The site addressed here, on a NUDIX hydrolase from Bacteroidota, poses a mixed chemical problem: a binder must cover a phenylalanine displayed on a β-strand while also accommodating the acidic and polar residues around it. Covering the ring calls for nonpolar surface, whereas carboxylates are costly to strip of water unless they receive new partners. All structures and binding effects below are model predictions, and experiments could show otherwise.

Target sequence: MYKVFYKDRTVFFVDHDQNLSAEADASVHFFTNRDVLKTSLTNFLSNPALKNLYVVHENIEYVFNEFIKLYKLIEASGGLVKNNNNEFLFIYRREKWDLPKGKLEKTESPEAGAIREVEEECGITELEIKNLIEITYHTYNLKEKDILKRTYWFEMLSKGTKNPKPQTEEEITEAKWINADDLSEVLNNTFPSIIEVLKKANIVKTE

Starting minibinder, 71 residues: SVESVRIFIEAAEQARSLKYLRVILRVAQKQFPGPPYERILRRVAEKEFTDVEEFRRELTSAFREVLRLAQ

Computed backbone of the complex, before any changes:
Amino acid sequence: MYKVFYKDRTVFFVDHDQNLSAEADASVHFFTNRDVLKTSLTNFLSNPALKNLYVVHENIEYVFNEFIKLYKLIEASGGLVKNNNNEFLFIYRREKWDLPKGKLEKTESPEAGAIREVEEECGITELEIKNLIEITYHTYNLKEKDILKRTYWFEMLSKGTKNPKPQTEEEITEAKWINADDLSEVLNNTFPSIIEVLKKANIVKTE
Amino acid sequence: SVESVRIFIEAAEQARSLKYLRVILRVAQKQFPGPPYERILRRVAEKEFTDVEEFRRELTSAFREVLRLAQ
Repeated sequence: MYKVFYKDRTVFFVDHDQNLSAEADASVHFFTNRDVLKTSLTNFLSNPALKNLYVVHENIEYVFNEFIKLYKLIEASGGLVKNNNNEFLFIYRREKWDLPKGKLEKTESPEAGAIREVEEECGITELEIKNLIEITYHTYNLKEKDILKRTYWFEMLSKGTKNPKPQTEEEITEAKWINADDLSEVLNNTFPSIIEVLKKANIVKTE
Repeated sequence: SVESVRIFIEAAEQARSLKYLRVILRVAQKQFPGPPYERILRRVAEKEFTDVEEFRRELTSAFREVLRLAQ
């Protein structure tokens, strides 16, 4: 299954019919070709009463690859950083909580990019990557271009005890360690992709 | 809606597996729950198929019947 976040709305790519009939605010599209998919997406986006679109096909890898071709793809990476005090590193940027992340540089691996962005945005070093948590997808429009952002999210450990320093040049006004038990402020004011990462990492319970 | 039924026909014609044909049928049953559509689709749903081409023909035929009644 693939999930693509359009702000608080979601496009799902599935090969089953589970949960497809439960919501009046959902629509279903059987994939046949890319042009018909583009039309279905346009109709979905033009009707704000619809919260979810389900794109159904037996080969979701093929369909998702066709979907990507409708957008300018931008790759990014970031980290869910844990310290020795059971605290996680968060940033506050443009009035929302986020994880440290940024665009990959040319020829930069997702792992190297995640380390670099945490160091640049938070001033936290001595980072060890543990594993890939998730790849998330979200869209936005920039200068009349439709962007699909693919973000690689890594679980990381920090052995350092330094206080984070927010990179104010990137509009980050806070960078801080937040205890796993105190995440309510974050969860009440963050992006759906961040909630997905926290669920996948077993920090927040799955619904 | 006539356009919705045509989408089901196209999906069934392109389907390559028994499993996917069954998914298409189950979604159609939820979208067209009332008679006479429900009865037409149930007749196909109650059959067991081991051949993809046979299932595709039966399902497509049922959808064409639904389309004809919806016009």

The binder presents two helices and the loop between them. Its F8, A11, Y20, I24 and V27 surround target F30, and Y20 also hydrogen-bonds to the backbone of target V56. Binder E10 and Q14, on helix 1, rest against target T32, while loop residues R16 and S17 hydrogen-bond to target E58. On helix 2, V23, R26 and K30 face the region of target H16, D17 and S21. Mutations always refer to the binder, and each variant is made from, and compared with, the best design so far.

E10R+V23M+K30G is a much poorer predicted binder than the starting design. Arginine at position 10 loses the contact with target T32, methionine reaches target D15 and H16 where valine met H16 and D17, and glycine only grazes target S21. The loop's backbone hydrogen bonds to target E58 also disappear, suggesting a disturbance that spreads beyond the mutated positions.

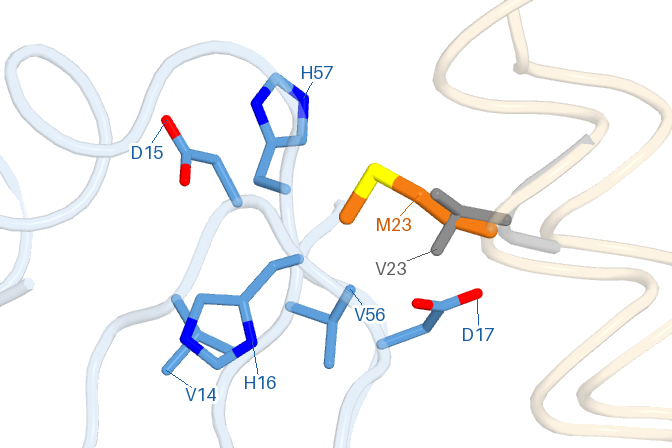
V23M beside target D15, H16 and D17, with the old side chain in gray, the new one in orange and target residues in blue. Only one of the repeated predictions is pictured each time, with dashes for its possible hydrogen bonds; the text follows the consensus of the predictions, so the two can differ.

E10K+I24L is predicted to impair binding severely. The original residues lie against target T32 and F30, respectively, but the variant cannot be placed reliably on the target, so its contacts are unknown. Either the charge reversal on helix 1 or the altered branching beside the aromatic ring could be responsible.

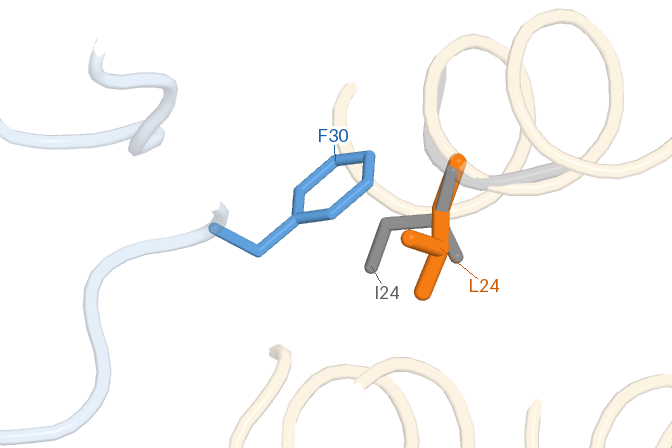
I24L and target F30, with the variant superimposed on the earlier pose.

R16V+V27P yields a poorer predicted binder. Valine keeps the loop's backbone hydrogen bond to target E58, and proline still touches target F30. Binder Q14 gains a hydrogen bond to the backbone of target T32, but A11, R26 and K30 lose their packing against the target. Proline lacks the amide hydrogen that a helix uses, so a distorted helix 2 is a plausible cause.

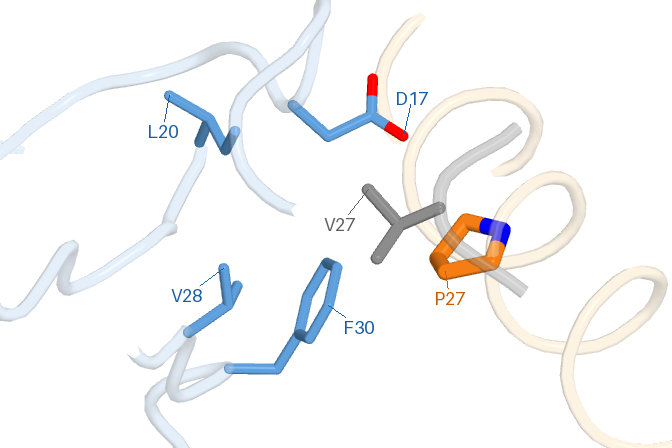
V27P among target D17, L20, V28 and F30.

With K19R+I24P, predicted binding is greatly impaired. Binder K19 has no stable target contact, whereas I24 helps cover target F30, and no dependable complex emerges after the change. A proline within helix 2 seems a likelier culprit than the exchange of one basic residue for another, although the two are not separated here.

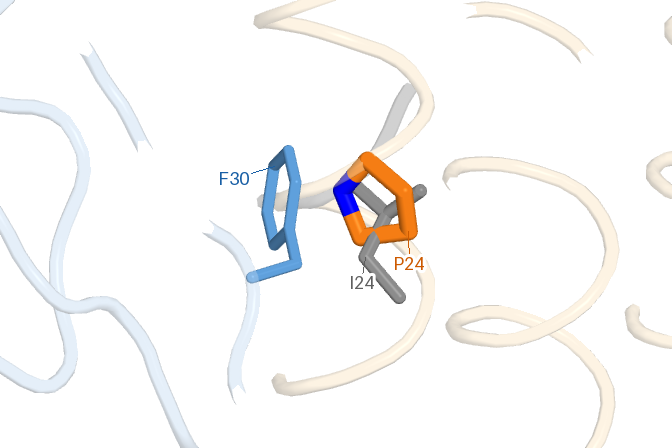
I24P next to target F30, overlaid on the earlier pose.

R16T+K30R is predicted to improve binding. Threonine retains the backbone hydrogen bond to target E58 and adds one from its hydroxyl, a donor held close to the main chain. Where lysine simply rested on target S21, arginine also hydrogen-bonds to it and forms a salt bridge with target D17, as its broad guanidinium group allows. Both mutations supply partners for the polar rim, and either may contribute. This becomes the best design so far.

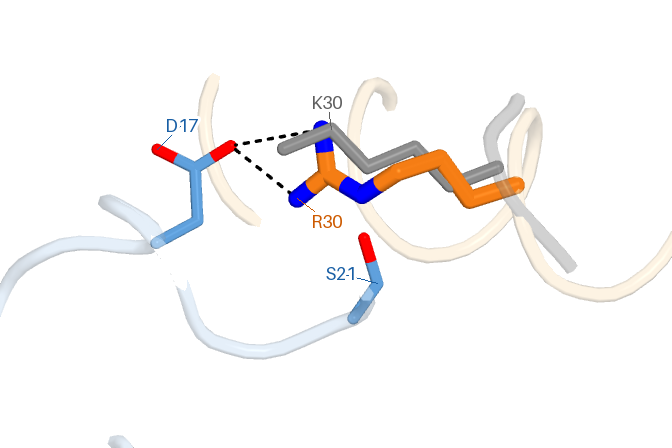
K30R with target D17 and S21.

Adding Q14I+S17H+R26Y makes a far poorer predicted binder, with no trustworthy bound arrangement. The mutations replace the glutamine lying on target T32, the serine hydroxyl bonded to target E58 and the arginine paired with target D17. Branched or aromatic side chains may suit these polar surroundings badly, but their individual effects are unresolved.

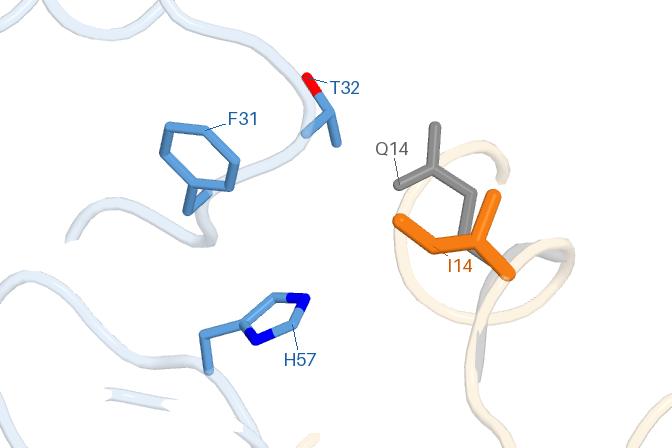
Q14I near target F31, T32 and H57, superimposed on the earlier pose.

A11D+A15R+S17H is predicted to impair binding strongly, and its position on the target is uncertain. In the parent, A11 sits on target F30, A15 lightly brushes target E58 and S17 hydrogen-bonds to that glutamate. Aspartate would press a charge against the nonpolar ring, while the two larger loop residues might crowd the glutamate.

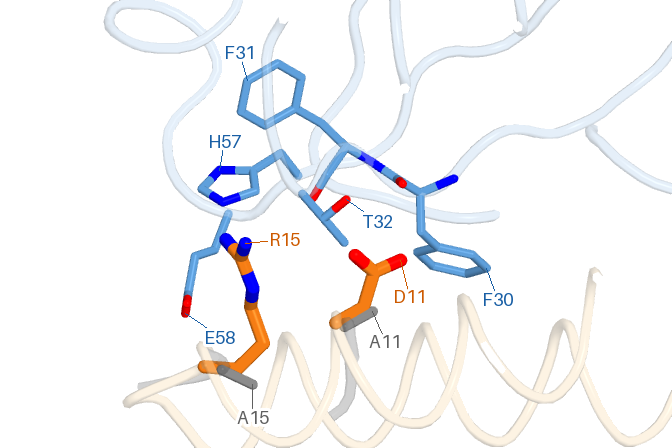
A11D and A15R near target F30, T32 and E58, overlaid on the earlier pose.

V27L+R30G is a much poorer predicted binder. Leucine leaves target F30 for target L20, A22 and Y54, and glycine gives up the arginine's bonds to target D17 and S21. The whole binder moves: its N-terminal region finds target D25, S27 and N47, while F8, E10 and A11 lose their former contacts. The new interactions apparently do not make up for leaving the aromatic patch.

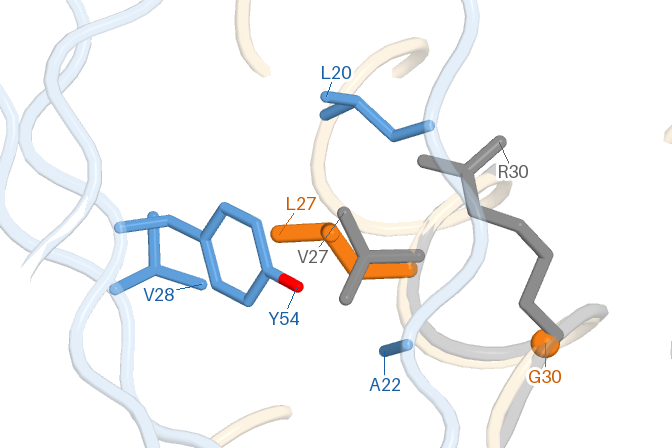
V27L and R30G with target L20, A22 and Y54, the old binder superimposed on the new pose.

For T16N+R26A, the prediction is a large impairment of binding. Asparagine preserves only the backbone hydrogen bond to target E58, and alanine scarcely reaches target D17, the arginine's salt-bridge partner. Binder V23 also loses contact with that aspartate. Weakening the hold on both acidic residues at once probably accounts for the decline.

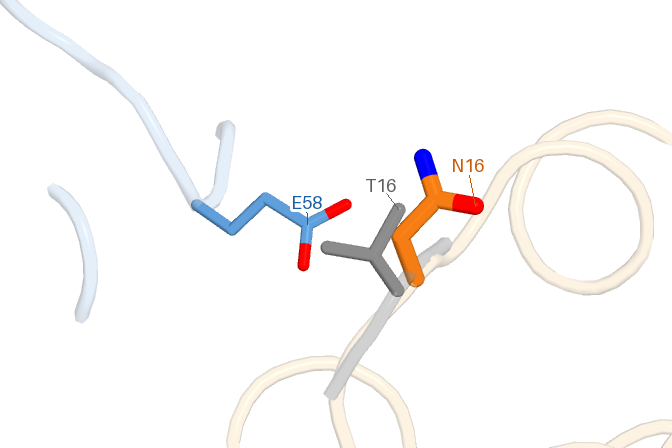
T16N beside target E58.

A15S+Y20R gives a far poorer predicted binder, whose placement on the target is unclear. In the parent, A15 only skims target E58, but Y20 lies against target F30, V56, H57 and E58 and hydrogen-bonds to the V56 backbone. A flexible, charged arginine is unlikely to reproduce the fit of that ring and its hydroxyl, although serine in the loop may share the blame.

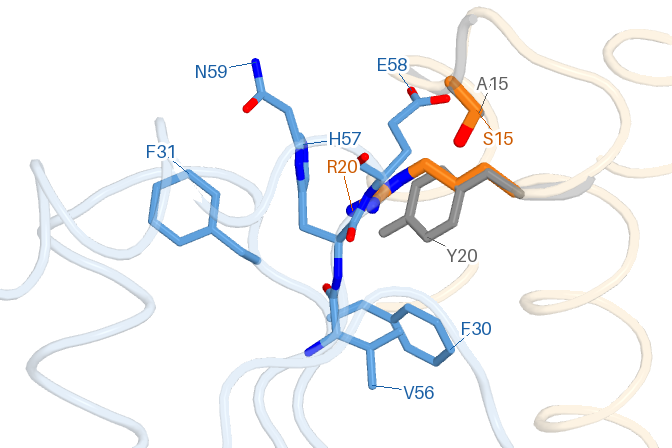
Y20R and A15S near target F30, V56, H57 and E58, superimposed on the earlier pose.

I9V+E10A+E48R is a better predicted binder, and all three mutations are carried forward. Alanine lies against target T32 as glutamate did, while positions 9 and 48 make no lasting target contact before or after. Elsewhere, binder I7 gains packing with target V36 and binder V23 with target F30, and R26 loses packing against target D17 but keeps the salt bridge. Alanine's preference for helices, or a less negative binder facing an acidic rim, might help, but no single mutation can be credited.

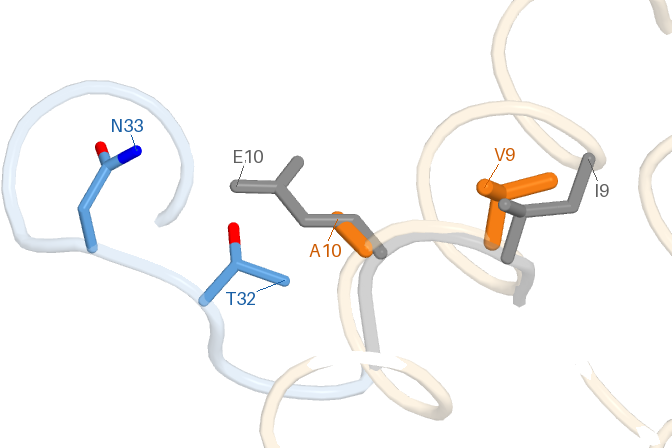
E10A and I9V with target T32 and N33.

Q14V+V23H+R30S is predicted to impair binding sharply and gives no reliable complex. It removes a glutamine that, in the parent, hydrogen-bonds to the backbone of target T32, together with the arginine linking target D17 and S21. It also puts a polar ring where valine fits among target H16, D17 and F30. Any of these changes could be costly.

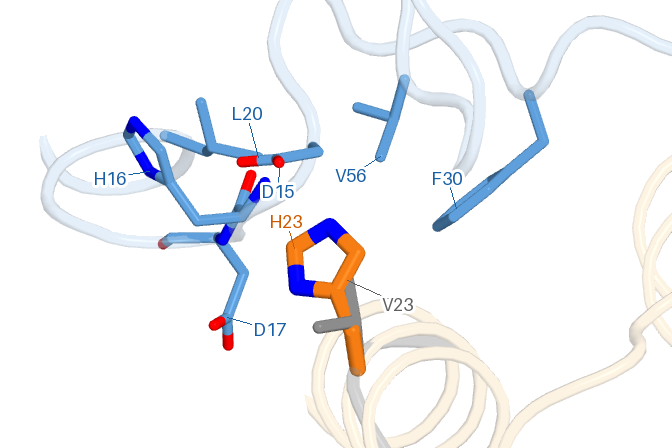
V23H among target H16, D17 and F30, overlaid on the earlier pose.

F8Y+K19R+R26Q leaves predicted binding essentially unchanged and is not adopted. Tyrosine contacts target F30 as phenylalanine did. Glutamine forfeits the salt bridge to target D17, but R19, unlike the lysine it replaces, engages target D15 through a salt bridge and a hydrogen bond to its backbone. One ion pair may be compensating for the other.

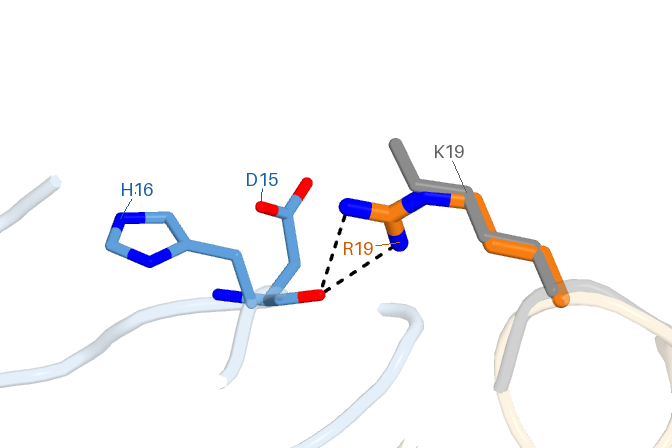
K19R beside target D15 and H16.

F8Y+V23I is predicted to improve binding and becomes the best design so far. Position 8 still meets target F30, and position 23 still meets target H16, D17 and F30, so the contacts alone do not explain the gain. Isoleucine's extra carbon may fill the space more fully while preserving valine's β-branching, though a contribution from tyrosine cannot be excluded.

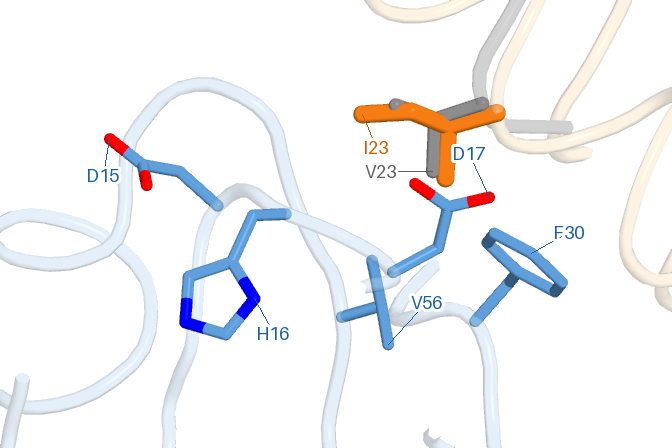
V23I among target H16, D17, F30 and V56.

A15T+R26N produces a far poorer predicted binder. Threonine hydrogen-bonds to target E58, which alanine hardly touched, but binder T16 loses both its backbone and side-chain bonds to that glutamate, and A10 parts from target T32. Asparagine replaces the salt bridge to target D17 with a hydrogen bond, while binder R30 gains one to that residue's backbone. The added bonds seem to come at the expense of a more favorable network.

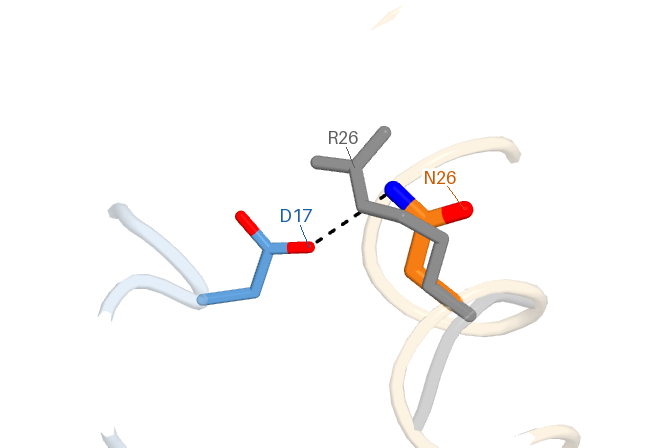
R26N facing target D17.

A15K+Q31T is predicted to impair binding greatly, leaving the bound geometry undefined. Binder A15 lies at the edge of target E58, and Q31 on helix 2 has no consistent target contact. Although lysine complements the glutamate in charge, the loop may lack room for it; threonine could also weaken the helix.

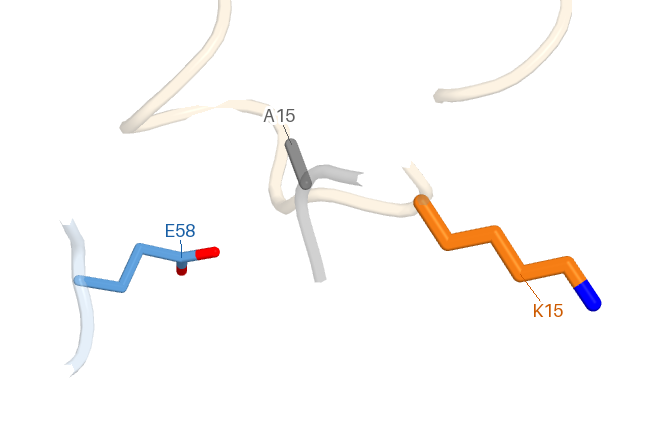
A15K beside target E58, superimposed on the earlier pose.

Q14L+T16H+I24W is a much poorer predicted binder, for which no credible placement is found. The replaced residues contact target T32, E58 and F30, respectively, so three parts of the interface change together. Loss of the threonine hydroxyl and the bulk of tryptophan against the target ring are both plausible causes.

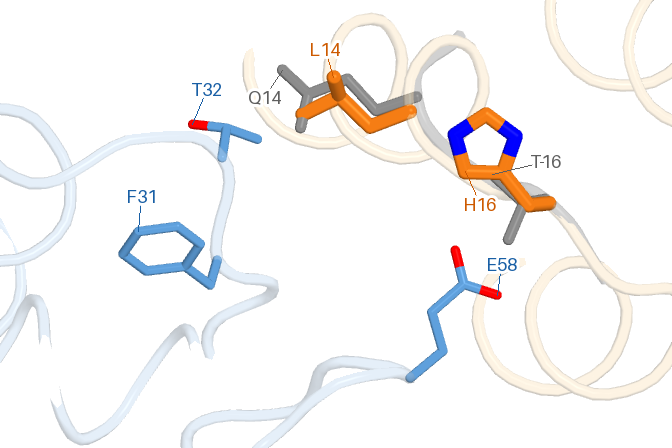
Q14L and T16H near target F31, T32 and E58, overlaid on the earlier pose.

The best design overall carries F8Y+I9V+E10A+R16T+V23I+K30R+E48R. It is a far better predicted binder than the starting design, and its interface is modelled with confidence.

Final sequence: SVESVRIYVAAAEQATSLKYLRIILRVAQRQFPGPPYERILRRVAEKRFTDVEEFRRELTSAFREVLRLAQ

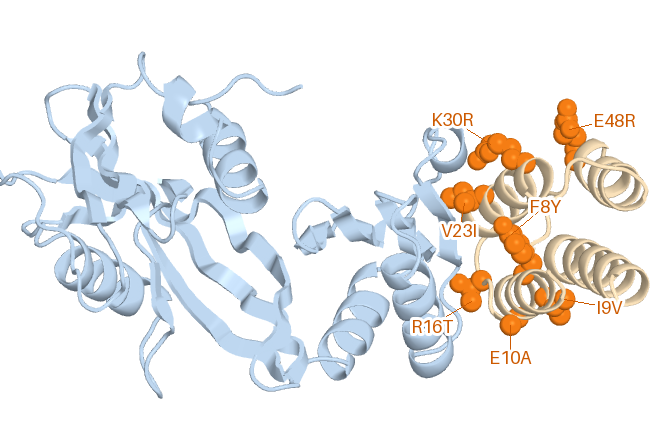
The final complex, with the target in pale blue, the binder in pale orange and side chains that differ from the start as orange spheres.

Against this target, the predictions favor a close-fitting, largely nonpolar cover for target F30: an aromatic residue at binder position 8, alanine at 11, and β-branched aliphatic residues at 23, 24 and 27, with I7 extending the surface to target H29 and V36. Binder Y20 joins this cover to the rim by packing against target F30, V56, H57 and E58 and hydrogen-bonding to the V56 backbone. At the rim, they favor alanine at 15, small hydroxyl residues at 16 and 17 for target E58, alanine at 10 and glutamine at 14 against target T32, and arginines at 26 and 30 for target D17 and S21, respectively. Loss of R26 is tolerated only in the variant where R19 reaches target D15. Disfavored variants contain proline or glycine in helix 2, charged, bulkier or differently branched residues at 11, 20, 24 or 27, methionine or histidine at 23, or anything larger than alanine at 15. Because every variant combines mutations, these preferences for individual positions remain inferences.